The starting design is a 77-residue helical minibinder that sits against its target, a bacterial 5-hydroxyisourate hydrolase, mainly through its first helix.

Starting design: SFEEEEDRLVEQIVRAQARIKELGAVALIRALTADLAALLSEISSMPPRANIREHRGRLREVERLLRAAERARRRRQ

Target: MAGISTHVLDTDRGRPAGGVRIDFSMMEDGKWRLVKSVVTNADGRTDKPILAGDEAKVGQYELVFHVTDYLKTRSGTAEADIFIDDPVVRFAIFDAKQHYHVPMLCAPGSFTTYRGS

A model of the two together, with the target as the first chain:
Amino acid sequence: MAGISTHVLDTDRGRPAGGVRIDFSMMEDGKWRLVKSVVTNADGRTDKPILAGDEAKVGQYELVFHVTDYLKTRSGTAEADIFIDDPVVRFAIFDAKQHYHVPMLCAPGSFTTYRGS
Amino acid sequence: SFEEEEDRLVEQIVRAQARIKELGAVALIRALTADLAALLSEISSMPPRANIREHRGRLREVERLLRAAERARRRRQ
Repeated sequence: MAGISTHVLDTDRGRPAGGVRIDFSMMEDGKWRLVKSVVTNADGRTDKPILAGDEAKVGQYELVFHVTDYLKTRSGTAEADIFIDDPVVRFAIFDAKQHYHVPMLCAPGSFTTYRGS
Repeated sequence: SFEEEEDRLVEQIVRAQARIKELGAVALIRALTADLAALLSEISSMPPRANIREHRGRLREVERLLRAAERARRRRQ
């Protein structure tokens, strides 16, 4: 069964980003409904899929990656110039039987996201 | 799984990019930087479950050259 998963990397440091809060929402009846919030583990993953495969439906989805808080609290030099403000990634599922992996590569000044394997 | 293998490859690429930033800009490092950027661009643009064996091989060669450059730089300092 399909589902939704992610993997968050700190590209500035070249390592997984642990402790990133992610808010997951679904479009229902013309409104975004917050379904759950999860936090990445030390490997930059969530311990369970963000959405289990048997719960996936055709529809519109949203992930909010709270990377700003992560970037402020990671150890090291003060992040005097964090430009990116918590990316909001919206996507559509047209085939609920497929798996949807959405990696987030983040740094103070940029991010990259895409559909992974 | 495909997901785990691809994520591991992407993580390794990102780690190599960070290592290059620590070395600074020289001609060889510029070439390695371009290779890593191409690998990441290719992986992020591929359809799901595409074969990444070639990309893994290309990264391994970049990492080999990067380690050699790091050793050579430290000797000169």

All structures and binding outcomes here are computational estimates, and none has been measured.

On helix 1, binder Glu3 hydrogen-bonds to target Ser5 and His99, binder Asp7 hydrogen-bonds to target His101, and both form salt bridges with target Arg45. Binder Glu6 hydrogen-bonds to the target's last residue, Ser117. Farther along, binder Val10, Glu11 and Val14 cover a patch that includes target Leu9 and Leu105, and binder Lys21 pairs with target Asp12. Helices 2 and 3 touch the target's tail, from Tyr114 to Ser117.

Consider E63R. Does it raise, lower, or preserve binding to the target? It lowers predicted binding. Binder Glu63, on helix 3, has no lasting contact with the target, and the arginine variant cannot be placed reliably. The contacts do not explain why this charge reversal hurts.

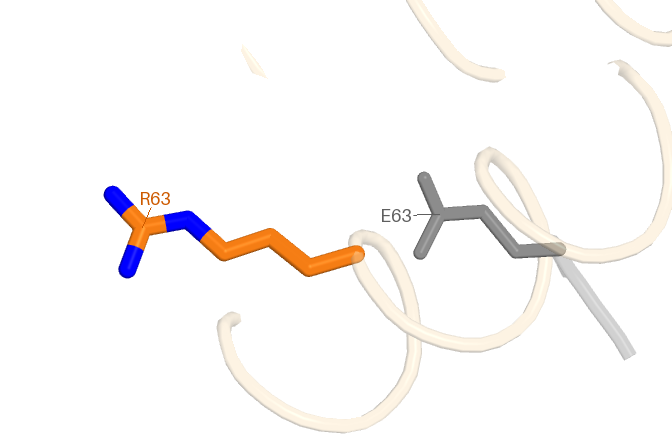
E63R, with no target residue near enough to draw; close-ups show the old side chain in gray, the new in orange and target residues in blue. Dashes in these pictures mark polar contacts in a single prediction; the text follows the consensus of the predictions, so the two can differ.

What happens to binding when the binder carries D7H and K21Y? It is predicted to deteriorate. Binder Asp7 and Lys21 form salt bridges with target Arg45 and Asp12, respectively, and neither replacement keeps the matching charge. That may be the cause, but the variant's placement is uncertain and the two effects cannot be separated.

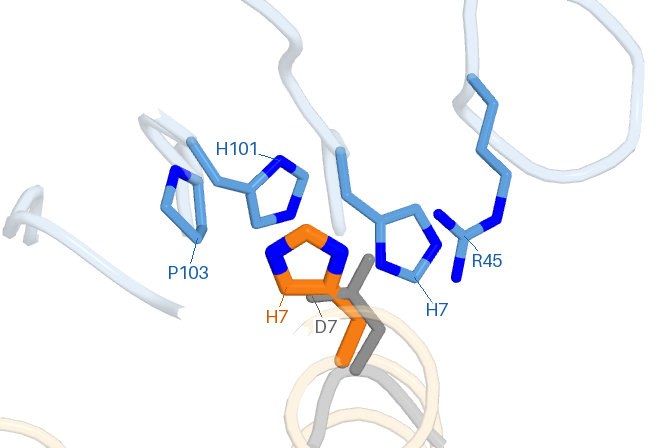
D7H beside target His7, Arg45, His101 and Pro103.

Should I expect E3L with V10E to boost binding? No, expect a large decline. No dependable complex emerges, so the explanation is an inference: leucine cannot make binder Glu3's hydrogen bonds or salt bridge, and glutamate puts a charge where binder Val10 meets the nonpolar target Leu105. Either mutation could be responsible.

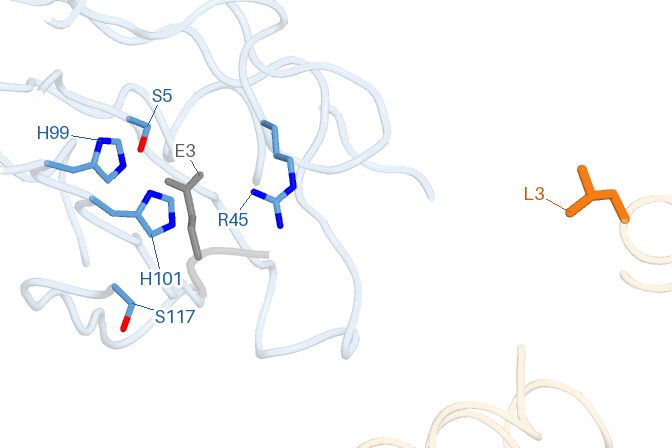
E3L beside target Ser5, Arg45, His99, His101 and Ser117.

Could you estimate whether A68E strengthens, weakens or preserves binding? It preserves it, by this prediction. Neither alanine nor glutamate at this helix 3 position engages the target consistently, which fits the level result. The starting design remains the running best.

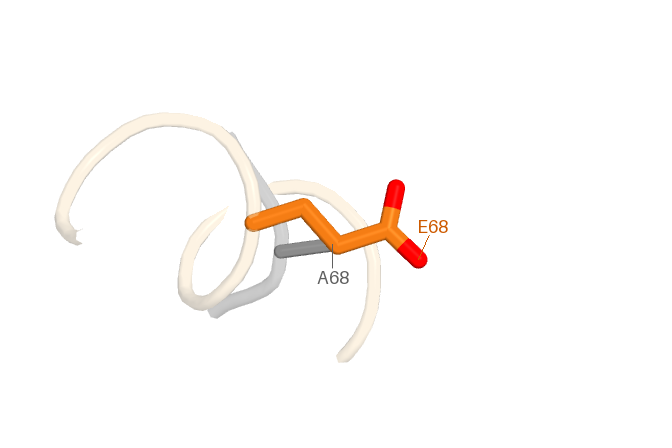
A68E, with no target residue close enough to show.

Assuming a variant with R49E and N51H were built, would it beat the running best? Most likely, yes, by a large predicted margin. On helix 3, binder residue 49 gives up its backbone hydrogen bond to target Ser117, while His51 makes a hydrogen bond there that Asn51 lacks. Histidine's longer reach may suit the target's tail, though neither mutation is tested alone.

Nearby, binder Leu40 replaces Ser44 against target Tyr114. Binder Glu3 trades its salt bridge with target Arg45 for a hydrogen bond to target His101, and binder Glu6 loses some packing against target Ser117. Both mutations are carried forward.

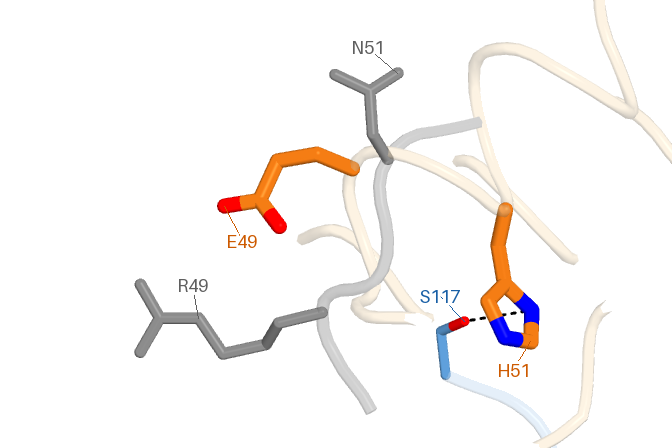
N51H and R49E, shown with target Ser117.

If H55L and A68E were made, would binding suffer? No, predicted binding improves, and both join the running best. Neither helix 3 position holds a target contact before or after, although binder Glu6 now rests against target Gly116. Since A68E alone is neutral in the starting design, H55L is the likelier contributor, perhaps because leucine favors a helix.

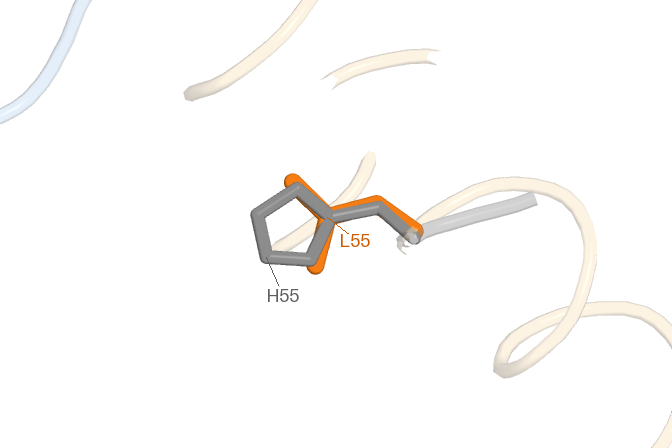
H55L, with no target residue within drawing range.

Consider F2R with R15A. Does the pair raise, lower, or preserve binding? It preserves predicted binding and is not kept. On helix 1, binder residue 2 swaps a backbone hydrogen bond to target Ser117 for packing, and binder residue 15 only grazes target Gly14 either way. Binder Ser44 gains a hydrogen bond to the backbone of target Arg115 as binder Glu3 loses one to target His101, so the changes may cancel.

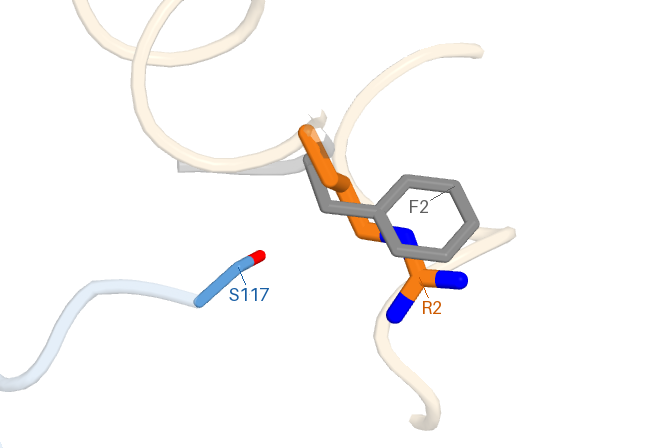
F2R beside target Ser117.

What happens to binding when the binder carries R15T and A37S? It is expected to stay level, and neither is retained. Binder Thr15 hydrogen-bonds to the backbone of target Gly14, which arginine only brushes, and binder Val14 gains contact with target Leu9, without evident benefit. On helix 2, binder Ser37 lies against target Thr112 as alanine does, suggesting that either small side chain fits.

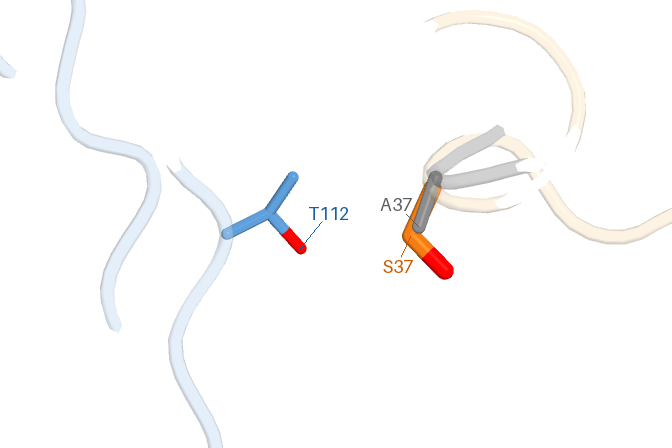
A37S beside target Thr112.

Should I expect E6Y with V14N to boost binding? No, expect a steep decline. Binder Glu6 hydrogen-bonds to both the backbone and side chain of target Ser117, while binder Val14 nestles against target Thr11 and Gly14. The variant has no trustworthy placement. A bulky ring may disrupt the first site, or a polar amide may fit the second poorly.

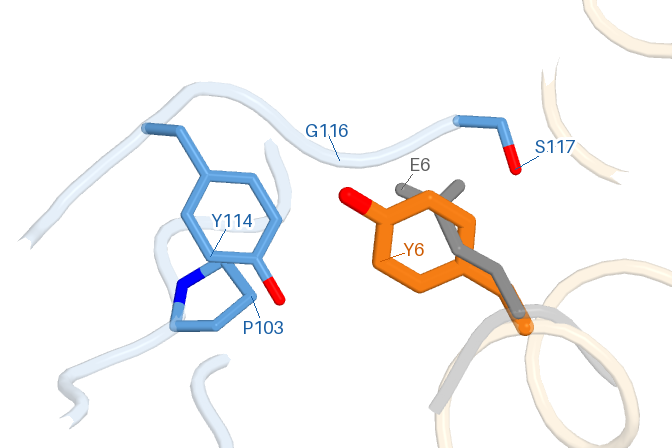
E6Y beside target Pro103, Tyr114, Gly116 and Ser117.

What is your best estimate of whether L40I strengthens, weakens or preserves binding? It preserves it, as modelled. Both side chains lie against target Tyr114, so the ring seems to accept either hydrophobic shape. Binder Glu3 loses its hydrogen bond to target Ser5 at no clear cost, and the running best keeps Leu40.

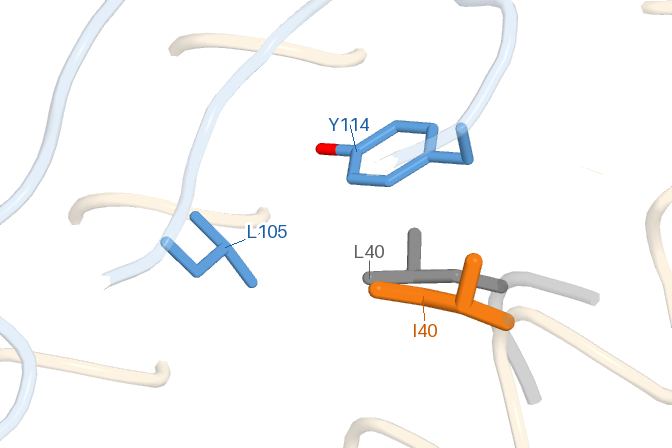
L40I beside target Leu105 and Tyr114.

Assuming the I29F variant were built, would it beat the running best? Yes, it is predicted to bind better. Binder Ile29, on helix 2, has no persistent target contact, whereas the larger phenylalanine just reaches target Thr11. Binder Lys21 also gains a hydrogen bond to the backbone of target Asp12, so the ring may help seat the binder against this loop. I29F is carried forward.

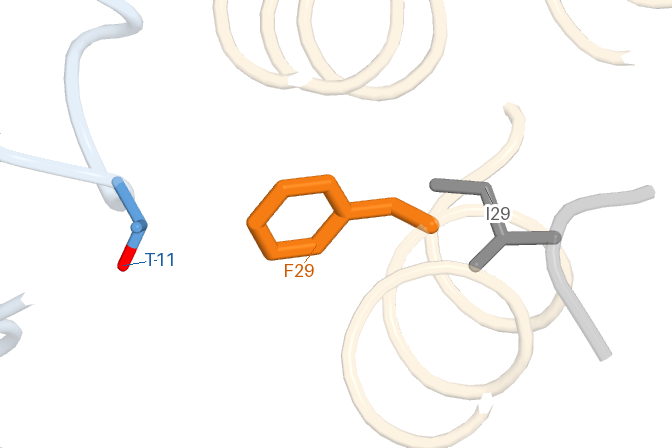
I29F beside target Thr11.

If R15K and E42R were made, would binding suffer? No, it is predicted to hold steady. Binder Lys15 keeps arginine's charge and its glancing contact with target Gly14, while binder position 42, on helix 2, has no regular partner with either charge. Binder Glu3 loses its bond to target Ser5, again without apparent harm. Neither mutation is kept.

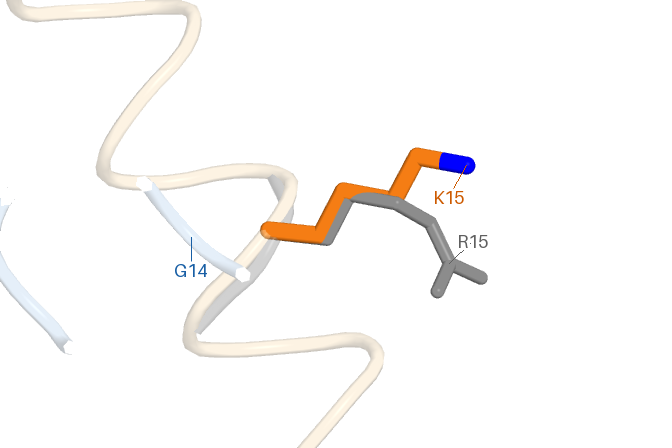
R15K beside target Gly14.

Consider R15K alone. Does it raise, lower, or preserve binding? It preserves computed binding. Lysine skims target Gly14 just as arginine does, and the match with the previous trial suggests that E42R matters little too. The running best is unchanged.

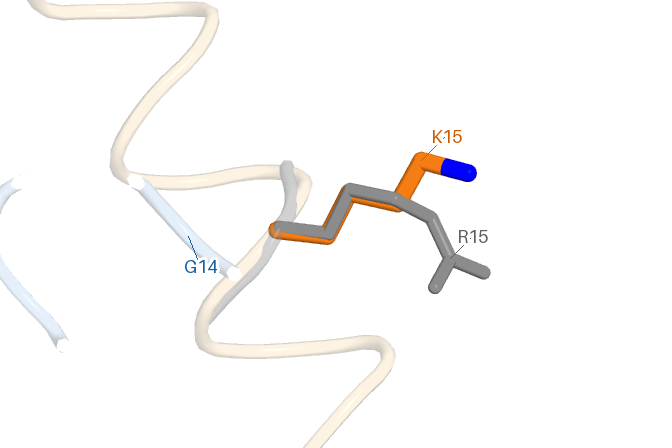
R15K as a single mutation, shown with target Gly14.

What happens to binding when the binder carries V26S and H51P? Predicted binding deteriorates sharply. Binder position 26, on helix 2, makes no stable target contact in either form, but Pro51 loses histidine's hydrogen bond to target Ser117. Binder Ala37, Leu40 and Pro48 come away from target Thr112, Tyr114 and Ser117, respectively, and binder residues 44, 48 and 49 resume their starting contacts with the tail. Proline cannot donate a hydrogen bond and may distort helix 3, making it the likelier cause, though V26S is not ruled out.

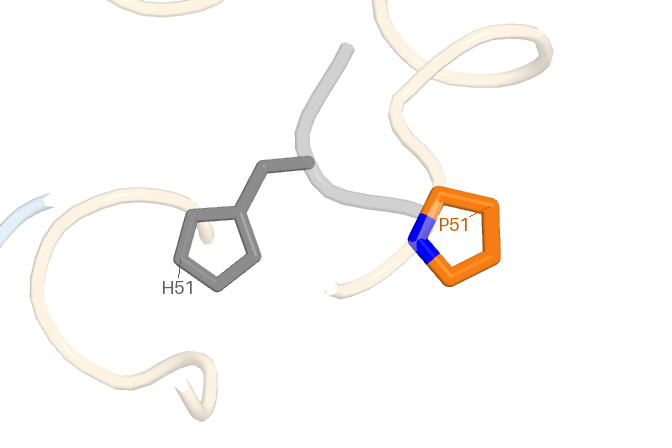
H51P, with no target residue near enough to appear.

Should I expect E3R with L40D to boost binding? No, expect a large drop. Binder Arg3 lies against target His99, His101 and Ser117 but lacks glutamate's hydrogen bonds to target Ser5 and His99, and it brings positive charge near target Arg45. Binder Asp40 still meets target Tyr114, but offers a carboxylate in place of leucine's nonpolar surface. Either mismatch could account for the loss.

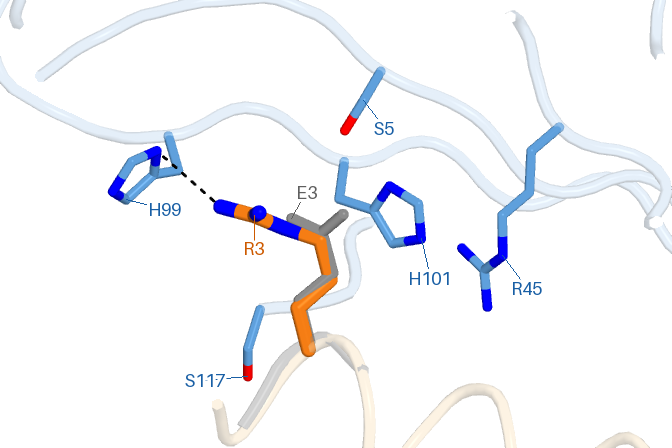
E3R beside target Ser5, Arg45, His99, His101 and Ser117.

Could you estimate whether R15N strengthens, weakens or preserves binding? It preserves it, by this computation, and is not adopted. Like threonine, asparagine turns binder Arg15's faint contact into a hydrogen bond with the backbone of target Gly14. Such a bond may merely replace one to water.

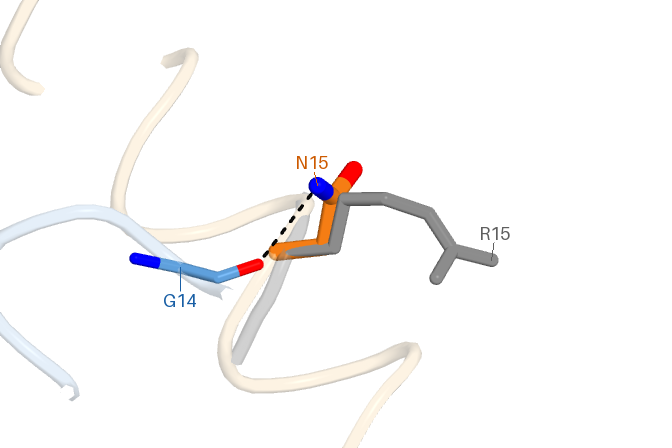
R15N beside target Gly14.

Assuming a variant with E3N and V14Q were built, would it beat the running best? Probably not; it is predicted to fall short. Binder Asn3 stays against target His101 and makes a backbone hydrogen bond to target Ser117, but loses glutamate's bonds to target Ser5 and His99. Binder Gln14 hydrogen-bonds to target Thr11 and reaches target Leu105, giving up valine's contact with target Gly14. Binder Phe2 and Val10 gain contacts, while binder Lys21 loses its bond to the backbone of target Asp12. The gains apparently fail to cover the losses, and neither mutation can be singled out.

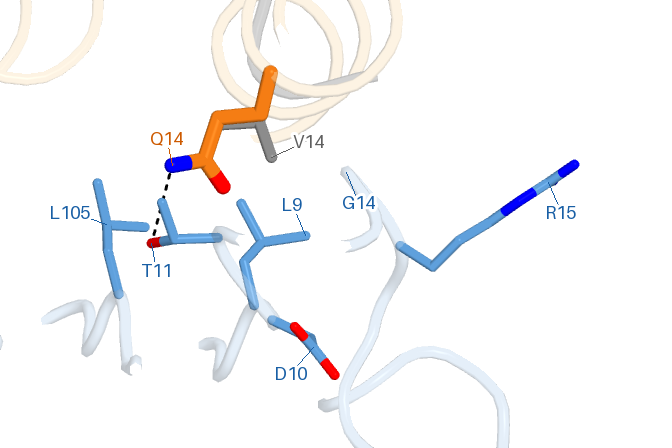
V14Q beside target Leu9, Asp10, Thr11, Gly14, Arg15 and Leu105.

The best design overall carries I29F, R49E, N51H, H55L and A68E. Its interface is modelled with confidence, and it is predicted to bind far better than the start.

Final design: SFEEEEDRLVEQIVRAQARIKELGAVALFRALTADLAALLSEISSMPPEAHIRELRGRLREVERLLREAERARRRRQ

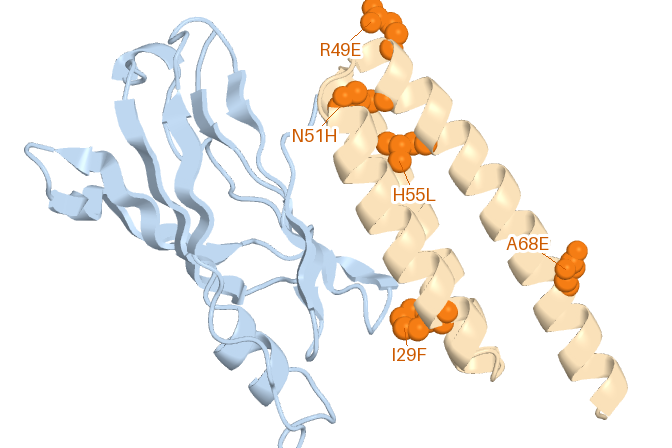
The final complex, with the target pale blue, the binder pale orange and side chains that differ from the start as orange spheres.

The predictions favor a binder whose first helix carries most of the interface. Acidic side chains at binder positions 3, 6 and 7 meet target Ser5, Arg45, His99, His101 and Ser117. Compact nonpolar ones at 10 and 14 meet target Leu105, Thr11 and Gly14, binder Glu11 covers target Leu9 and Pro16, and binder Lys21 pairs with target Asp12. These preferences are inferred from contacts and paired mutations.

On the other helices, the predictions favor phenylalanine at 29 near target Thr11, a small residue at 37 against target Thr112, leucine or isoleucine at 40 against target Tyr114, histidine at 51 bonding to target Ser117, and probably leucine at 55. Binder position 15 tolerates varied side chains without gain. The predictions argue against removing helix 1's paired charges and acidic hydrogen bonds, making its valines polar, or placing aspartate at 40, proline at 51 or arginine at 63.